Researcher: This site on a DRTGG domain-containing protein from a Lentisphaerota bacterium mixes greasy helical side chains with acidic loops. How does a 66-residue minibinder cover the former while satisfying the latter?

The target: MKIADFIEPLNCKVIHQGRNFEEIEIRHVVASDLMSDVLVVDKDQLMLVTSLPSDQVIRTADIVGIHVILVVNHKTLPESMISLAKEMDITLIQSPLPKFETCVKLGRLMNLS

The starting binder: PNLEPFAGLSLPEQEPGLLAVYRRTIRPIIDGELAGILSAEARERAIEEAVRVARQRLRRFFARLQ

Folding the sequences together gives this model.
């Protein structure tokens, strides 16, 4: 799945577009608000789905090599989080949808690819 | 993960240093989330599991460079 494939279906707003935005192929998703759970996911081509609007999400993504983060549940993103995503070249995307509905829609989109 | 400081070394030479940096980096994440929820011993096990996963990722990265 490409990032562009879910923007409209999930009613997304792209907050920061990383350099690899058009090249990213997403094959796996981790959905969690605990970064300790993210640290133990052993998958390539991983997107993080979270409702946690925090700098810690960006720091964790950089550590494990995640380049795309989808923040759900209509969260307002702090300016510090946005600035850090830009610094670390991580694509940061916002959706109003709840986490479970987001995961269901992503699962359907990823099976069509 | 950023491997550029270790470029030009083989995996056996680089691995201990990379994992030591990784362990120090992730400890505050695990302790910050799980202190008061898990014992110190249980948090150490969580840290070592994350390090084990990082080691596997690191070994796959080096295998691709061969």
């Amino acid at each position: 799945m490409k990032i562009a494939d879910f923007i409209e279906p999930l009613n997304c707003k792209v907050i920061h577009q990383g350099r690899n935005f058009e090249e990213i192929e997403i094959r796996h998703v981790v959905a969690s608000d605990l970064m300790s759970d993210v640290l133990v996911v052993d998958k390539d081509q991983l997107m993080l789905v979270t409702s946690l609007p925090s700098d810690q999400v960006i720091r964790t993504a950089d550590i494990v090599g995640i380049h795309v983060i989808l923040v759900v549940n209509h969260k307002t993103l702090p300016e510090s989080m946005i600035s850090l995503a830009k610094e670390m070249d991580i694509t940061l995307i916002q959706s109003p949808l709840p986490k479970f509905e987001t995961c269901v829609k992503l699962g359907r989109l990823m099976n069509l690819s | 993960p950023n491997l550029e400081p270790f470029a030009g070394l083989s995996l056996p030479e680089q691995e201990p240093g990379l994992l030591a940096v990784y362990r120090r980096t992730i400890r505050p994440i695990i302790d910050g989330e799980l202190a008061g929820i898990l014992s110190a011993e249980a948090r150490e096990r969580a840290i070592e599991e994350a390090v084990r996963v990082a080691r596997q990722r690191l070994r796959r990265f080096f295998a691709r460079l061969q």

Modeller: It lays two helices across the site. Every structure here, and every gain or loss, is a computational estimate rather than a measurement.

Researcher: What happens to binding with valine 53 to phenylalanine and glutamine 56 to tyrosine, in the second helix?

Modeller: It probably deteriorates sharply. Phe53 keeps valine's contacts with target Val40 and Asp42, and Tyr56 presses closer to Asp42, but binder Arg57 loses its hydrogen bond to the target's Val64 backbone.

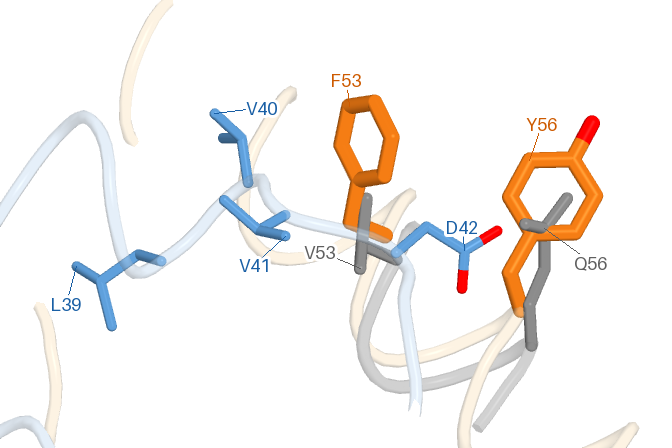
Valine 53 to phenylalanine and glutamine 56 to tyrosine by target Val40 and Asp42, with old side chains gray, new ones orange and the target blue. Dashes in these pictures mark polar contacts in a single prediction; only those that persist from model to model count as bonds in the text.

Researcher: Sort isoleucine 29 to valine with valine 53 to glutamine: stronger, weaker or unchanged?

Modeller: Much weaker, by prediction, with no reliable pose. First-helix Ile29 rests on target Met35, Leu39 and Gln56. Shortening it while making position 53 polar may remove too much hydrophobic contact.

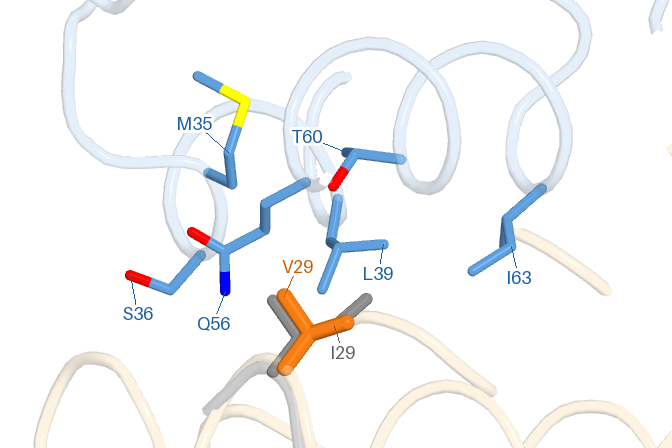
Isoleucine 29 to valine near target Met35, Leu39 and Gln56.

Researcher: Would glutamate 33 to phenylalanine with glutamine 56 to histidine make a stronger or weaker candidate?

Modeller: Far weaker, it seems, and its placement is uncertain. First-helix Glu33 hydrogen-bonds to the target's Met35 and Ser36 backbone and to Ser36 itself, which phenylalanine cannot do. Binder Gln56 only grazes target Asp42.

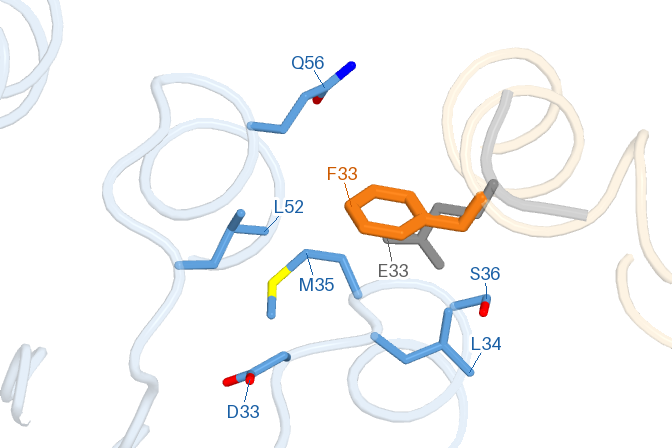
Glutamate 33 to phenylalanine near target Met35 and Ser36.

Researcher: Do arginine 60 to leucine and arginine 64 to glutamate weaken the binder?

Modeller: Yes, it is predicted weaker. These second-helix arginines form salt bridges with target Asp42 and Asp44, respectively. Neither replacement keeps a steady contact, and Arg57's backbone bond also goes.

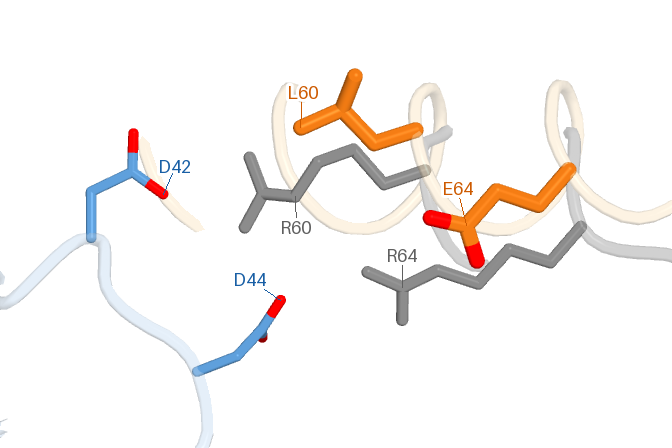
Arginine 60 to leucine and arginine 64 to glutamate by target Asp42 and Asp44.

Researcher: What happens with glutamate 33 to leucine and valine 53 to alanine?

Modeller: Binding probably falls steeply, and no dependable pose emerges. Leucine cannot make Glu33's hydrogen bonds, and alanine offers target Val40 less surface.

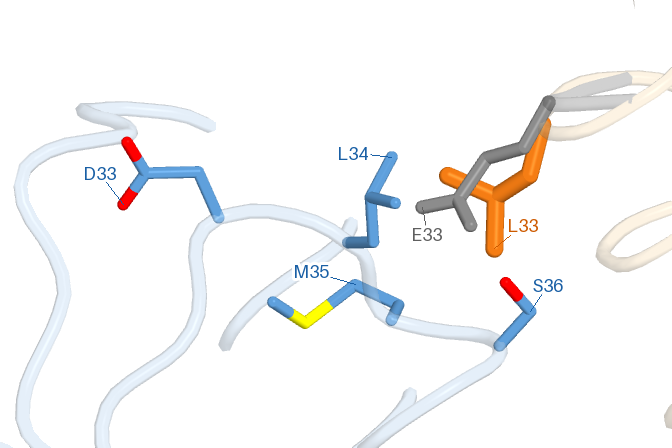
Glutamate 33 to leucine, overlaid on the earlier pose, by target Met35 and Ser36.

Researcher: Which bin for isoleucine 37 to phenylalanine?

Modeller: Stronger, as modelled, so it becomes the current lead. Neither residue at this loop position steadily touches the target, so the effect is presumably indirect. Binder Thr25 gains target Arg59, and Ile26 gains target Ile63 as Tyr22 loses it.

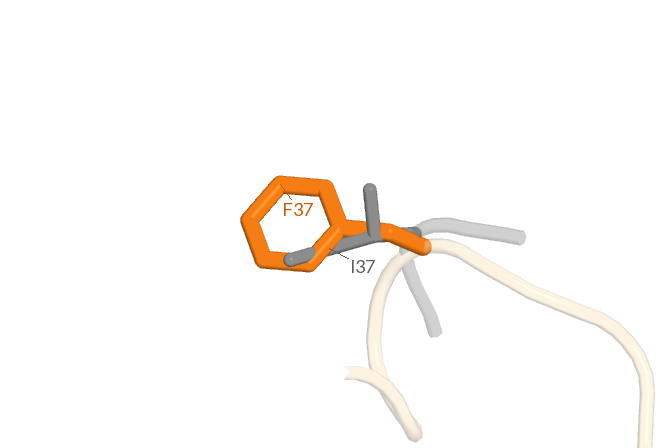
Isoleucine 37 to phenylalanine, with no target residue close enough to draw.

Researcher: Is valine 53 to phenylalanine alone a stronger or weaker candidate?

Modeller: Much weaker, it seems. The ring still meets target Val40 and Asp42, but the new Thr25 and Ile26 contacts vanish, along with Arg57's backbone bond. Its bulk may unsettle this lead's fit.

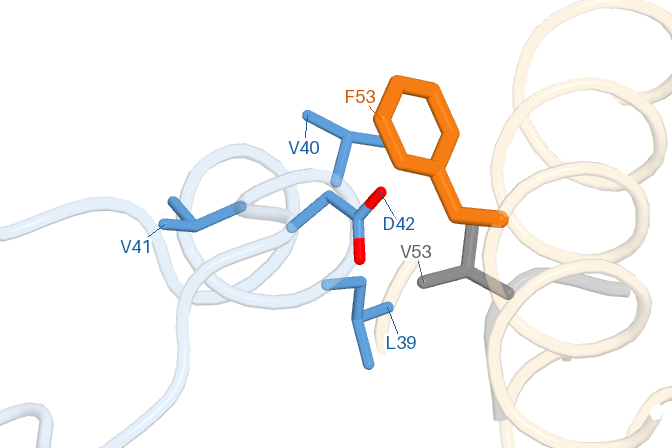
Valine 53 to phenylalanine by target Val40 and Asp42.

Researcher: I wonder whether asparagine 2 to arginine with isoleucine 47 to tyrosine weakens binding.

Modeller: It is predicted stronger, in fact, and both swaps join the current lead. Arg2, in the N-terminal loop, forms a salt bridge with target Glu87 that asparagine could not. Second-helix Tyr47 makes no steady target contact, though this trial cannot apportion the credit.

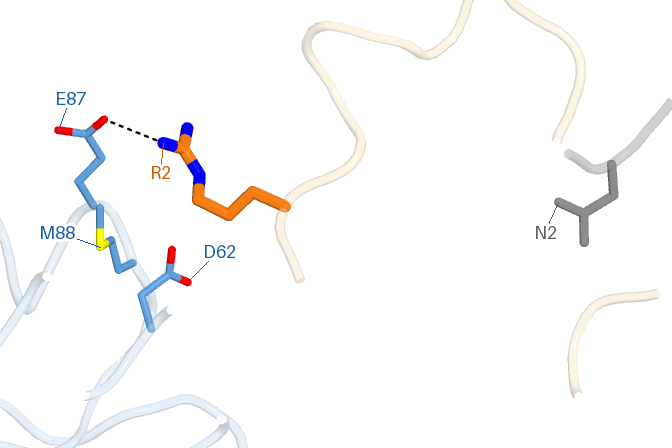
Asparagine 2 to arginine near target Asp62 and Glu87, with the old binder overlaid on the new pose.

Researcher: What does isoleucine 29 to phenylalanine do to binding?

Modeller: It probably deteriorates badly. The pose shifts, the ring trades target Met35 and Gln56 for Thr60 and Ile63, and binder Thr25 loses its packing. The space seems too tight for a ring.

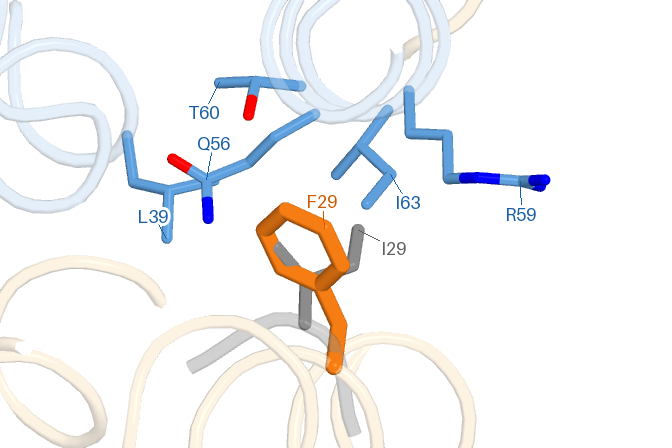
Isoleucine 29 to phenylalanine near target Leu39, Thr60 and Ile63, with the old binder overlaid on the new pose.

Researcher: How would you sort arginine 2 to alanine with glutamate 49 to lysine?

Modeller: Far weaker, by prediction. Alanine forfeits the bridge to target Glu87, and second-helix Lys49's closer packing on target Val40 apparently fails to compensate.

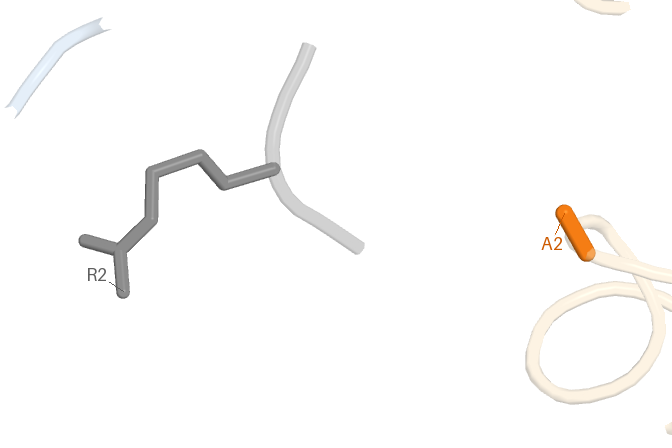
Arginine 2 to alanine, with the old binder overlaid on the new pose and no target residue within drawing range.

Researcher: Stronger or weaker with glycine 32 to alanine?

Modeller: Much weaker, it seems. Neither residue at this first-helix position steadily touches the target. Arg57's bond to target Val64 disappears, but the contacts don't explain why.

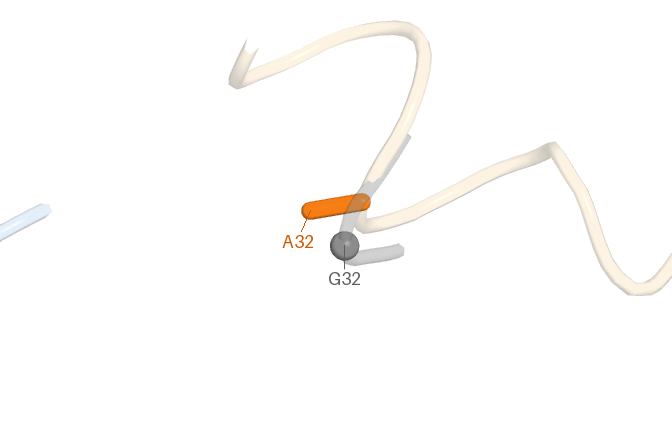
Glycine 32 to alanine, with no target residue near enough to show.

Researcher: Might glutamate 33 to threonine with alanine 54 to phenylalanine weaken it?

Modeller: Yes, greatly, in the prediction, leaving no trustworthy pose. Threonine is polar but probably too short to replace glutamate's bonds. Second-helix Ala54 just brushes target Ile63, and a ring might crowd it.

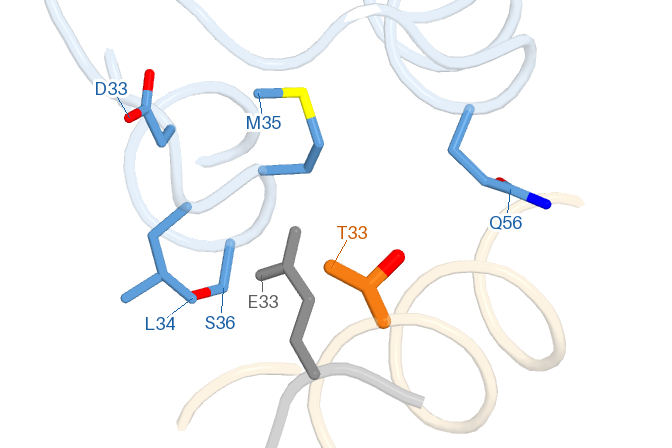
Glutamate 33 to threonine near target Met35 and Ser36.

Researcher: What happens with isoleucine 30 to tyrosine and glutamate 49 to isoleucine?

Modeller: Binding probably drops sharply, with no convincing placement. First-helix Ile30 sits against target Ser36, where tyrosine may not fit, while Glu49 only skims target Val40. Either swap could be responsible.

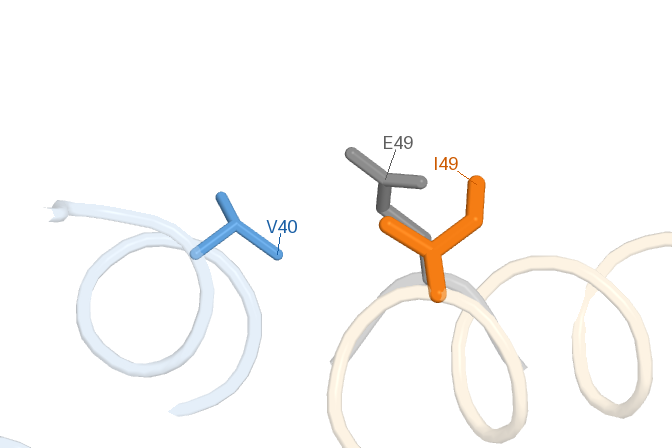
Glutamate 49 to isoleucine, overlaid on the earlier pose, by target Val40.

Researcher: Which bin for glutamate 33 to leucine alone?

Modeller: Far weaker, as computed, again without a reliable pose. This isolates position 33. Similar bulk is not enough, suggesting that the carboxylate's bonds to target Met35 and Ser36 anchor the binder.

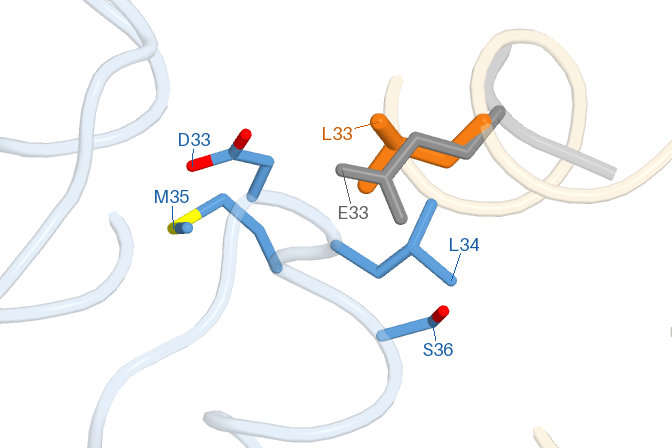
Glutamate 33 to leucine, overlaid on the earlier pose, near target Leu34, Met35 and Ser36.

Researcher: Would proline 28 to glutamate with valine 53 to phenylalanine be stronger or weaker?

Modeller: Stronger, it seems, and both enter the current lead. Glu28 only grazes target Gln56, and Phe53 keeps valine's partners. Binder Tyr22 gains a hydrogen bond to target Asp62, and Ile29 trades target Gln56 for Ser36. Removing proline may relax the first helix enough to accommodate the ring, though Arg2 and Tyr47 are also new since Phe53's previous trial.

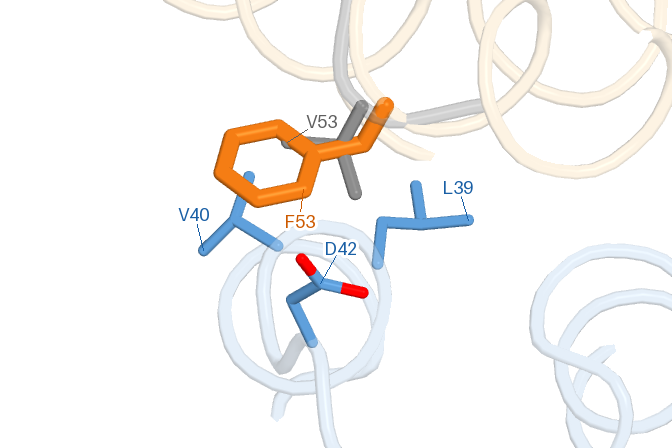
Valine 53 to phenylalanine near target Leu39, Val40 and Asp42.

Researcher: Do isoleucine 29 to serine and glutamate 33 to tryptophan weaken binding?

Modeller: Yes, severely, by prediction, and the pose becomes uncertain. Serine offers little to target Met35 and Leu39, and tryptophan cannot mimic a carboxylate.

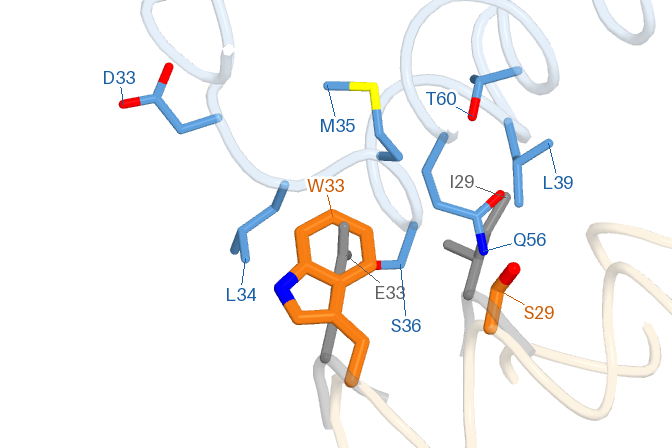
Isoleucine 29 to serine and glutamate 33 to tryptophan, overlaid on the earlier pose, near target Met35, Ser36 and Leu39.

Researcher: What follows from arginine 24 to glutamate with phenylalanine 53 to valine?

Modeller: Binding probably deteriorates. First-helix position 24 has no steady target contact either way, and Val53 retains the ring's partners. Yet Tyr22's bond to target Asp62 and Ile29's contact with target Ser36 go, hinting that Phe53 supports them, though the charge reversal could also matter.

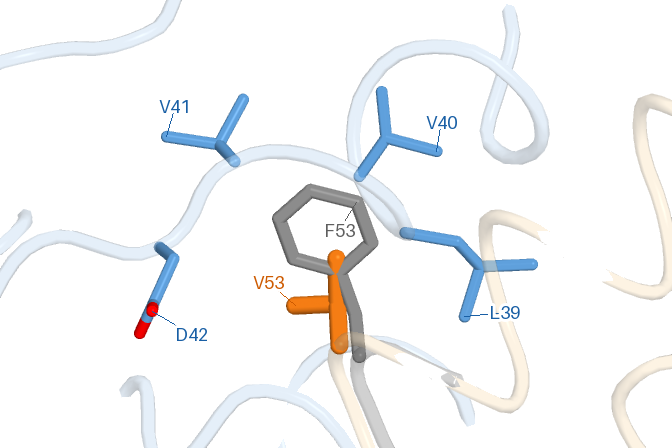
Phenylalanine 53 to valine by target Val40 and Asp42.

Researcher: And how do you sort proline 1 to leucine with arginine 57 to glutamate?

Modeller: Much weaker, as modelled. Second-helix Arg57 hydrogen-bonds to the backbone of target Leu39, Val41 and Val64. Glutamate cannot donate those bonds and merely rests on target Val64 and Gly65. Leu1's new backbone bond to target Asp62 seems insufficient compensation.

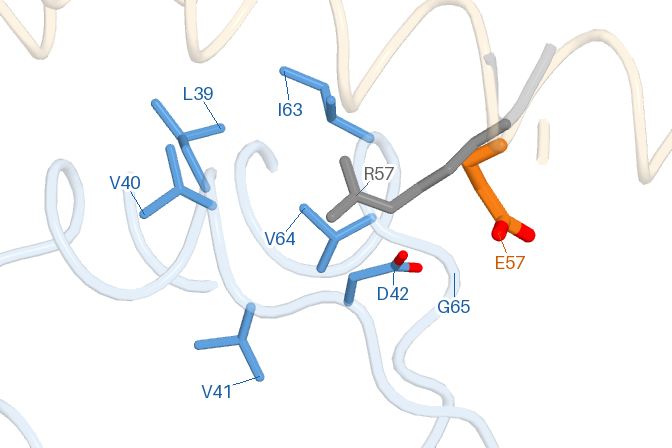
Arginine 57 to glutamate near target Leu39, Val41 and Val64.

Researcher: Which design is best overall?

Modeller: The one carrying Arg2, Glu28, Phe37, Tyr47 and Phe53. It is predicted to bind far better than the start, with a confidently modelled interface.

Its sequence: PRLEPFAGLSLPEQEPGLLAVYRRTIREIIDGELAGFLSAEARERAYEEAVRFARQRLRRFFARLQ

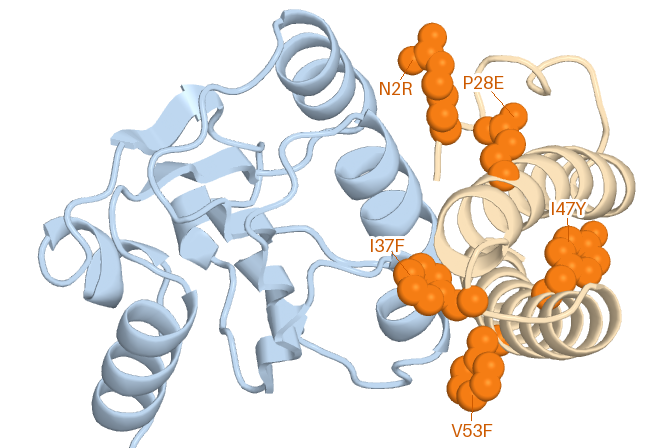
The final complex, with the target pale blue, the binder pale orange and changed side chains as orange spheres.

Researcher: What does this target want from a binder?

Modeller: The predictions favor a hydrophobic center with polar anchors. Binder Ile26 and Ile29 cover target Leu39, while Tyr22, Thr25 and Ile26 cover target Ile63. Glu33 supplies a carboxylate for the target's Met35 and Ser36 backbone, and Arg57 donates hydrogen bonds to the backbone around target Val41 and Val64. Arg2 and Arg60 supply positive charge for target Glu87 and Asp42.

Position 53 suits a hydrophobic side chain against target Val40, but phenylalanine is favored only in the design that also has Glu28. The predictions argue against replacing Glu33 or Gly32, putting a ring at 29, or stripping the arginines that face the target.